User: The site on this Coriobacteriales toxin combines hydrophobic side chains, mostly on strands, with loops rich in acidic residues. How can a nanobody cover the greasy part while satisfying carboxylates that are costly to pull out of water?

Target: MVKVHDRVTKRHPELSVAGIRRAWDNRVAMALRETSEQDFYIAIGFDDRGRELEMVSVVEDDGTILIFHAMTPPSKKTLFELGIRGGSR

Starting nanobody: QVQLVESGGGLVQPGGSLRLSCVASGFTSNAYKTNWFRQAPGKEREFVAGVNSQTGKTYYADSVKGRFTVSRDDAKNTVYLQMNSLKPEDTGVYYCKRLDILRPFLLWGQGTQVTVSS

Computed backbone of the complex, before any changes:
Amino acid sequence: MVKVHDRVTKRHPELSVAGIRRAWDNRVAMALRETSEQDFYIAIGFDDRGRELEMVSVVEDDGTILIFHAMTPPSKKTLFELGIRGGSR
Amino acid sequence: QVQLVESGGGLVQPGGSLRLSCVASGFTSNAYKTNWFRQAPGKEREFVAGVNSQTGKTYYADSVKGRFTVSRDDAKNTVYLQMNSLKPEDTGVYYCKRLDILRPFLLWGQGTQVTVSS
Repeated sequence: MVKVHDRVTKRHPELSVAGIRRAWDNRVAMALRETSEQDFYIAIGFDDRGRELEMVSVVEDDGTILIFHAMTPPSKKTLFELGIRGGSR
Repeated sequence: QVQLVESGGGLVQPGGSLRLSCVASGFTSNAYKTNWFRQAPGKEREFVAGVNSQTGKTYYADSVKGRFTVSRDDAKNTVYLQMNSLKPEDTGVYYCKRLDILRPFLLWGQGTQVTVSS
């Protein structure tokens, strides 16, 4: 199951839950963002209006994928992490 | 079917050593991150150590650095946790958790009991 955290659309009211879920289901790039205690998936996809979204999710213990960050356009950090725009400072 | 099975737990005296194994079966990819967690009675589950199969990077909680070592043998689909200089505080059920790097998927093992007691 894929969920979008309520804070995402509160922070970015131009985005919809349905659009974020569509962008996630049709991801064009994805990678694991690691920390010492928690791992996240970062991804790029396109919503129902053609906007390029960056998304960050965590897989919860029950297998739920919780998207807790989404924005448009993707940040330089995310593009670099995904190897899409390497060397761009 | 995918499966993670921990083994190697037991009863050991303070200062002793144990080696835990996390054996994976049924996975179609060797692109993974495996983390070890532990849970003592009445406490929250806590991170212990981890390894990323693609980068080889290892991660340790401060409480175990210098005492525990995570390693891997991909030919056996196994991740190990070598636990040295064990303390009563290390007592708990140890779980391995595996994340697939190529797609969002997570699986927990059933756990293996480690008891450090004089």

Reply: Initially, the binder's CDR3 lies across the hydrophobic patch around target Tyr41, while CDR1 and CDR2 meet the loop carrying target Glu34 and Asp39. All structures and binding outcomes here are computed, not measured. Numbering runs sequentially along each chain, without an antibody scheme.

User: Binder Pro104 rests against target Trp24, Arg27, Met30, Tyr41 and Ile65. Suppose someone swaps in Pro104Ile. Is that an upgrade for binding?

Reply: Yes, a predicted upgrade, and it becomes the incumbent, the design that the next step builds on. Ile104 keeps those partners except Arg27. Binder Ile101 gains a backbone hydrogen bond to target Tyr41, and binder Trp108 bonds to the backbone of target Asp61, though binder Asn35 loses its bond to target Asp39. Removing proline's ring may let CDR3 settle more comfortably.

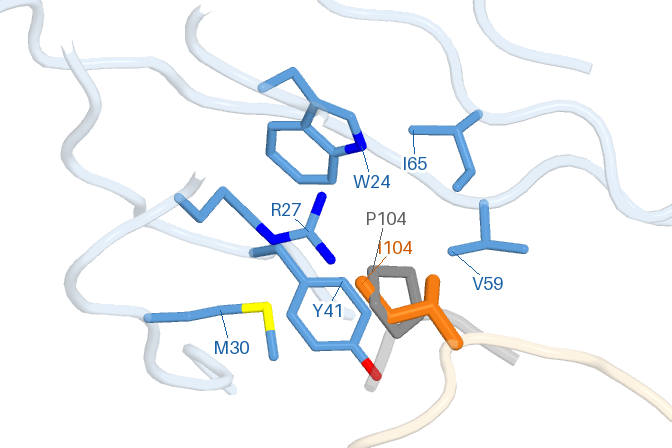
Pro104Ile near target Trp24, Met30, Tyr41 and Ile65, with the old side chain gray, the new one orange and target residues blue. Dashes in these pictures mark polar contacts in a single prediction; the discussion ignores those that don't recur across predictions.

User: Binder Leu99 contacts target Tyr41, while Ile101 touches target Leu32 and makes that backbone bond. How is binding affected by Leu99Arg + Ile101Leu?

Reply: Very negatively, in the prediction, with no reliable bound arrangement. Burying arginine's charge could be responsible, but so could the altered branching at 101.

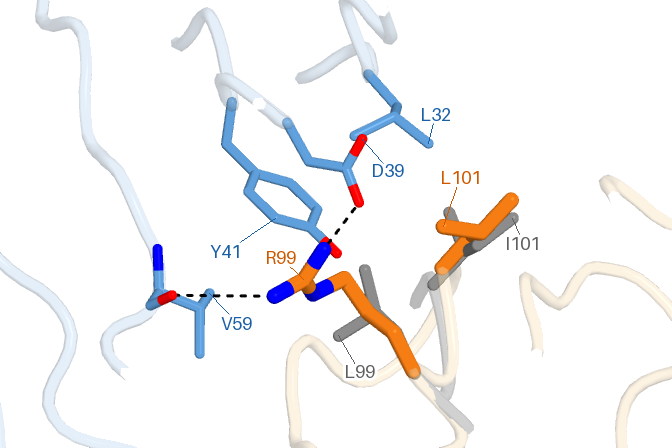
Leu99Arg + Ile101Leu near target Leu32, Asp39 and Tyr41.

User: Binder Asn52 hydrogen-bonds to and leans on target Glu34, and Ile104 sits in the hydrophobic patch. Is binding better after Asn52Tyr + Ile104His, or not?

Reply: Not better. It is predicted to be far worse, and no trustworthy complex emerges. Tyrosine may crowd the acidic loop, or histidine may be too polar for the patch; this step cannot separate them.

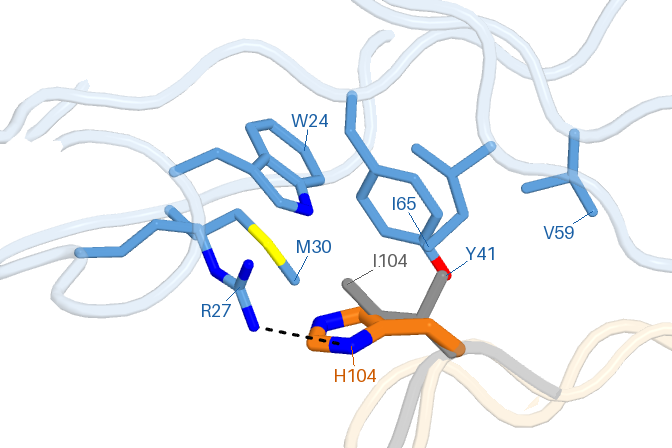
Ile104His near target Trp24, Met30, Tyr41 and Ile65.

User: Binder Leu106 lies against target Val59 and Asp61. Is binding worse or better with Leu106Arg?

Reply: Much worse, as modelled, and the binder's placement becomes uncertain. Despite the acid nearby, this position probably needs nonpolar contact with the valine.

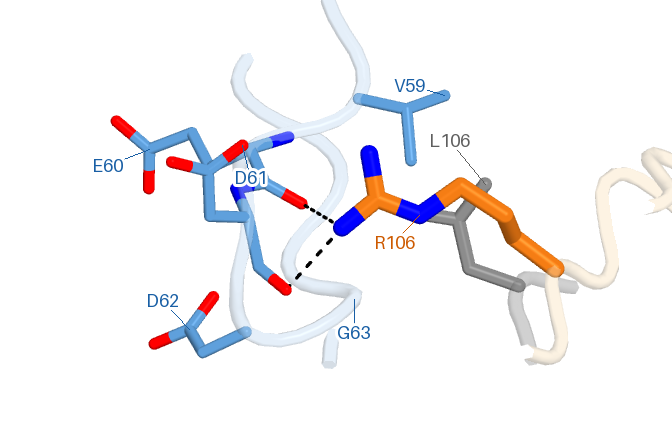
Leu106Arg near target Val59, Glu60 and Asp61.

User: Binder Asn52 still holds target Glu34. Would Asn52Ser be a step backward?

Reply: No, a predicted step forward, and the new incumbent. Ser52 keeps the hydrogen bond without pressing against the glutamate, which also gains a bond from binder Thr55. Binder Lys33 trades its salt bridge with target Glu34 for a bond to the backbone of target Thr35, and binder Phe47 meets target Ser36. The smaller side chain seems to let this loop fit better.

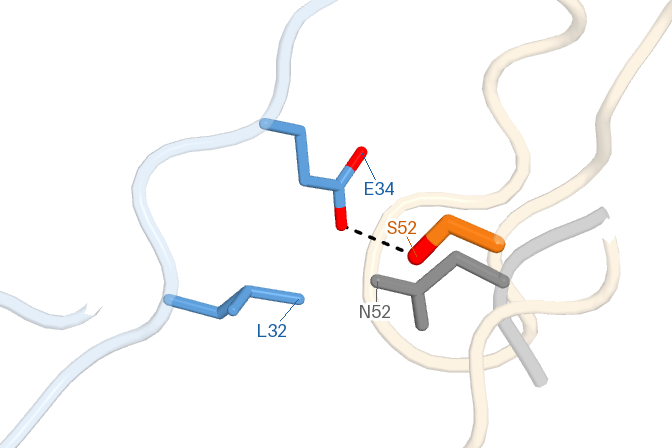
Asn52Ser near target Leu32 and Glu34.

User: Binder Leu99 now touches target Leu32 as well as Tyr41. Suppose it becomes proline, Leu99Pro. Is that an upgrade?

Reply: No, a large computed downgrade, without a dependable pose. Proline probably both shortens the hydrophobic reach and constrains the CDR3 backbone.

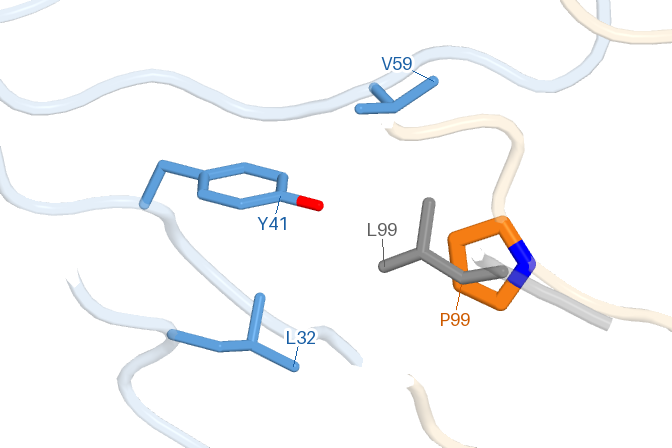
Leu99Pro, laid onto the earlier design's pose, near target Leu32, Tyr41 and Val59.

User: Binder Lys33 pairs with target Asp39, lies along Glu34 and bonds to the Thr35 backbone. How does Lys33Arg affect binding?

Reply: Negatively, by a wide predicted margin, leaving no convincing complex. The charge is retained, so the likely problem is fitting a broad guanidinium group where a compact amine sits.

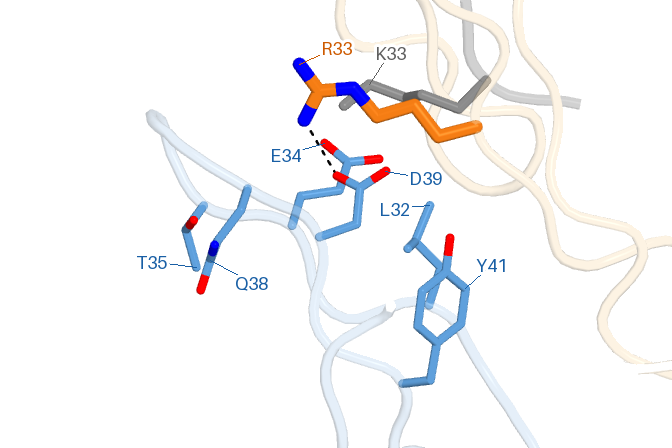
Lys33Arg near target Glu34, Thr35 and Asp39.

User: Binder Gln54 only grazes target Leu32 and Glu34. Is binding better after Gln54Arg, or not?

Reply: No, it is expected to be worse. Arg54 stays just as peripheral. Binder Lys97 gains a salt bridge to target Asp61, but binder Lys33 loses its bond to target Thr35, and binder Phe47 leaves target Ser36 and Glu37. A looser hold on that loop may be the cost.

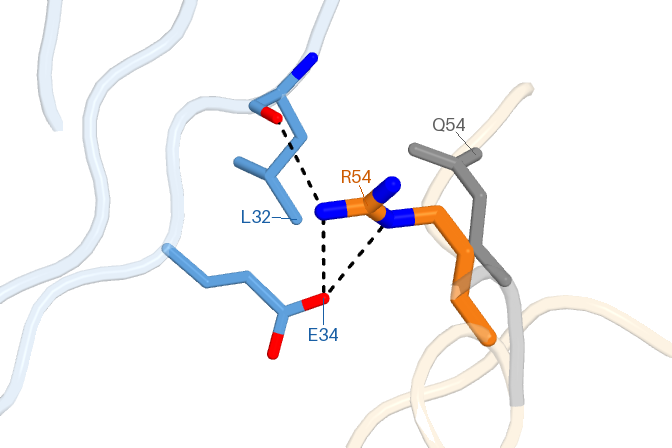
Gln54Arg near target Leu32 and Glu34.

User: Binder Lys57 has no consistent partner, and Leu102 just brushes target Met30. Is binding worse or better with Lys57Asn + Leu102Pro?

Reply: Better, by prediction, so both enter the incumbent. Asn57 hardly reaches target Glu34, and Pro102 hardly reaches target Met30, so contacts don't explain the gain. Proline might steady CDR3, but neither replacement can take the credit alone.

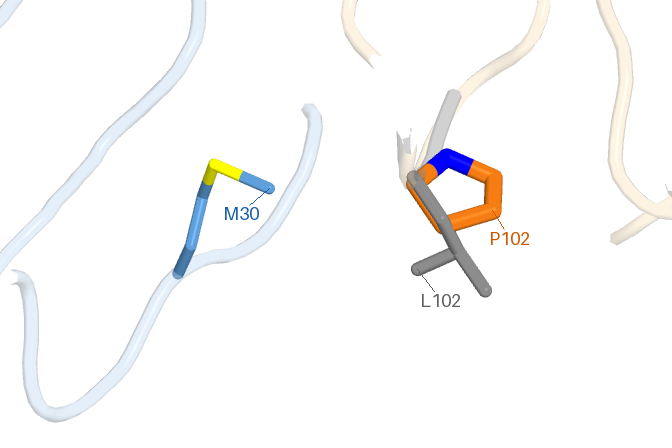
Leu102Pro near target Met30.

User: Binder Asp100 makes only glancing contact with target Tyr41. Would Asp100Asn set the binder back?

Reply: Yes, modelled binding worsens sharply, and no pose is credible. So faint a contact cannot account for that. Perhaps the carboxylate supports the shape of CDR3 itself.

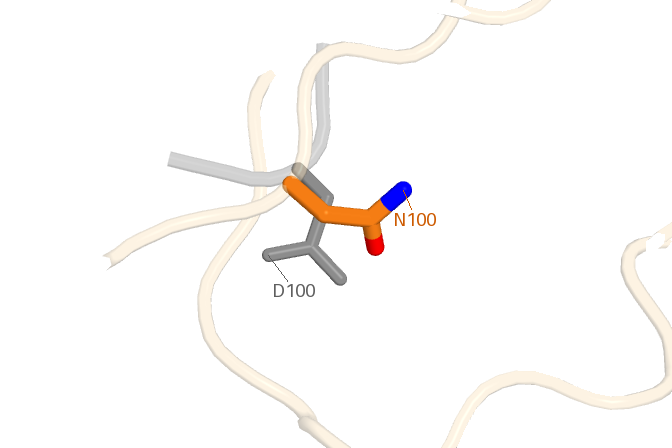
Asp100Asn, with no target residue close enough to be drawn.

User: Binder Ser52 hydrogen-bonds to target Glu34. Suppose someone restores asparagine with Ser52Asn. Is that an upgrade?

Reply: No, a predicted downgrade. Asn52 keeps the bond and presses on the glutamate again, and binder Asn57 bonds to it too, but binder Leu99 loses target Leu32. Extra polar contacts here may come at the expense of hydrophobic packing.

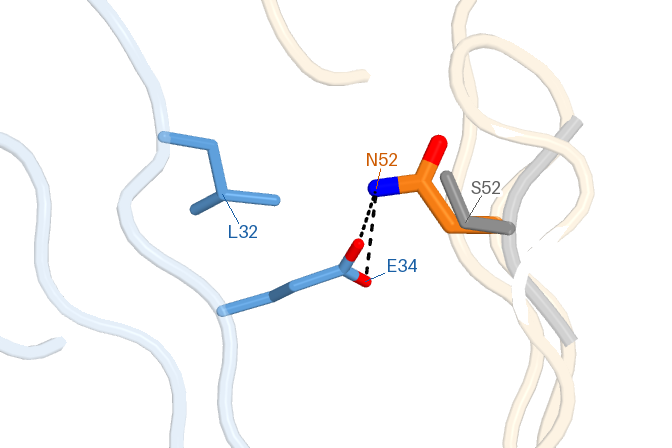
Ser52Asn near target Leu32 and Glu34.

User: In the incumbent, binder Leu99 spans target Leu32 and Tyr41. How is binding affected by Leu99His?

Reply: Negatively, and the computed loss is large. His99 touches and hydrogen-bonds to target Tyr41 but gives up Leu32. The backbone bond from binder Ile101 to target Tyr41 disappears, as does that from binder Trp108 to the target Asp61 backbone. A polar ring apparently unsettles the whole CDR3 fit.

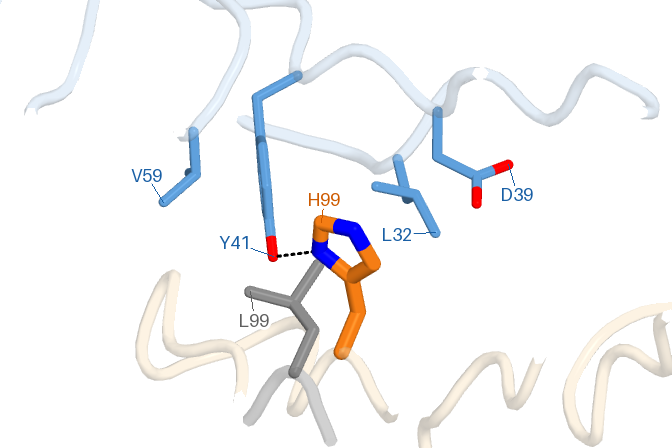
Leu99His near target Leu32, Asp39 and Tyr41.

User: Binder Asn57 skims target Glu34, and binder Leu106 contacts target Val59 and Asp61. Is binding better after Asn57Lys + Leu106Thr, or not?

Reply: Not better; the prediction is worse. Lys57 stays marginal, while Thr106 keeps Val59 but loses Asp61. Binder Trp108 still bonds to that aspartate, though no longer to its backbone. Threonine may be too short, but its effect isn't isolated.

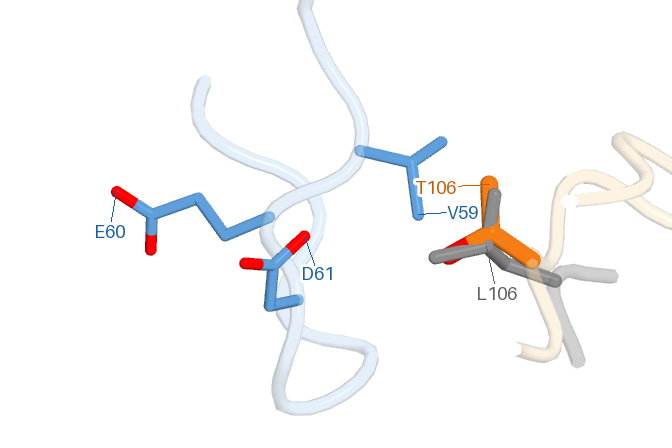
Leu106Thr near target Val59, Glu60 and Asp61.

User: Binder Asn35 sits at the fringe of target Ser36, Glu37 and Asp39. Is binding worse or better with Asn35Asp?

Reply: Worse, as computed. Asp35 puts a negative charge close to target Asp39, and binder Phe47 loses target Glu37. Repulsion is the likely cause.

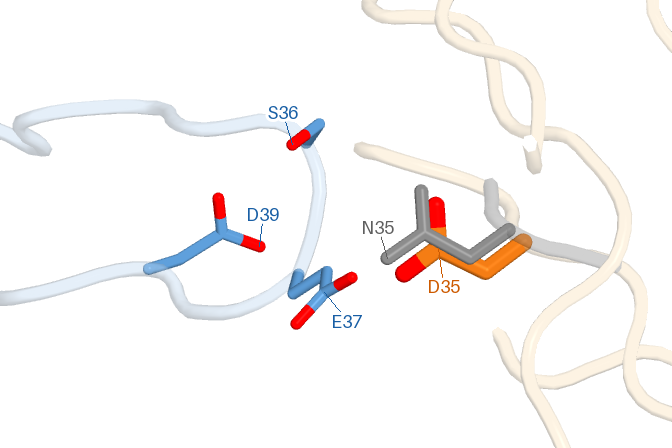
Asn35Asp near target Ser36, Glu37 and Asp39.

User: Binder Ser52 offers its hydroxyl to target Glu34. Would Ser52Thr be a step backward?

Reply: Yes, predicted binding worsens. Thr52 keeps the bond and adds packing against the glutamate, while binder Leu99 loses target Leu32. Asparagine shows the same trade, suggesting that even a little extra bulk shifts the interface.

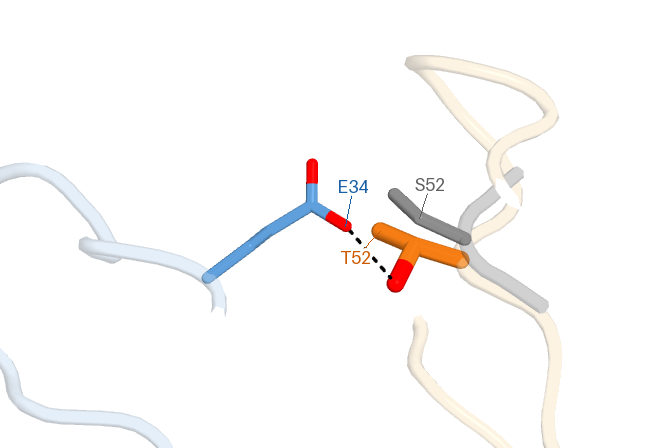
Ser52Thr near target Glu34.

User: Binder Ile104 nestles among target Trp24, Met30, Tyr41 and Ile65. Suppose proline returns through Ile104Pro. Is that an upgrade?

Reply: No, a steep predicted downgrade, although Pro104 touches the same residues. The backbone bond to target Tyr41 moves from binder Ile101 to Asp100, binder Leu99 shifts from target Leu32 to Asp39, and binder Trp108 loses its bond to the target backbone. This largely reverses the first step, suggesting that isoleucine acts through loop geometry.

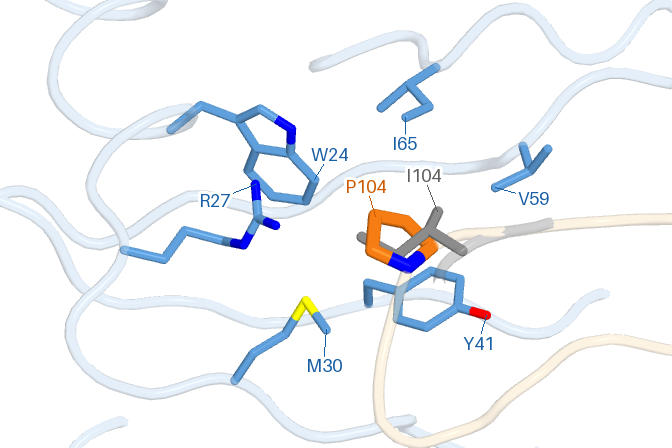
Ile104Pro near target Trp24, Met30, Tyr41 and Ile65.

User: Which design comes out best overall?

Reply: The one carrying Asn52Ser + Lys57Asn + Leu102Pro + Pro104Ile. Its predicted binding is far better than at the start, with moderate confidence in the modelled interface.

Final nanobody: QVQLVESGGGLVQPGGSLRLSCVASGFTSNAYKTNWFRQAPGKEREFVAGVSSQTGNTYYADSVKGRFTVSRDDAKNTVYLQMNSLKPEDTGVYYCKRLDIPRIFLLWGQGTQVTVSS

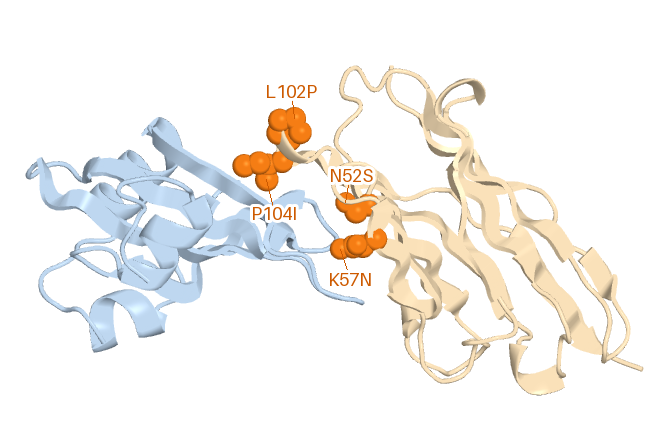
The final complex, with the target pale blue, the binder pale orange and side chains that differ from the start as orange spheres.

User: So what does this target want from a binder?

Reply: The predictions favor aliphatic CDR3 side chains over the hydrophobic patch: Leu99 on target Leu32 and Tyr41, Ile104 among target Trp24, Met30, Tyr41 and Ile65, and Leu106 on target Val59. The better designs also bond the binder's Ile101 backbone to target Tyr41, and binder Trp108 to the target Asp61 backbone.

At the acidic loop, they favor precisely sized polar groups: binder Lys33 against target Asp39, and a small serine at binder position 52 sharing target Glu34 with binder Thr55 and Tyr59. The binder's framework Phe37 and Phe47 cover target Glu37.

They argue against proline at binder position 99 or 104, histidine at 99, more bulk at 52, an acid at 35 and asparagine in place of Asp100. Arginine at 33, 54 or 106 also lowers predicted binding, so an acidic target does not automatically reward a basic side chain.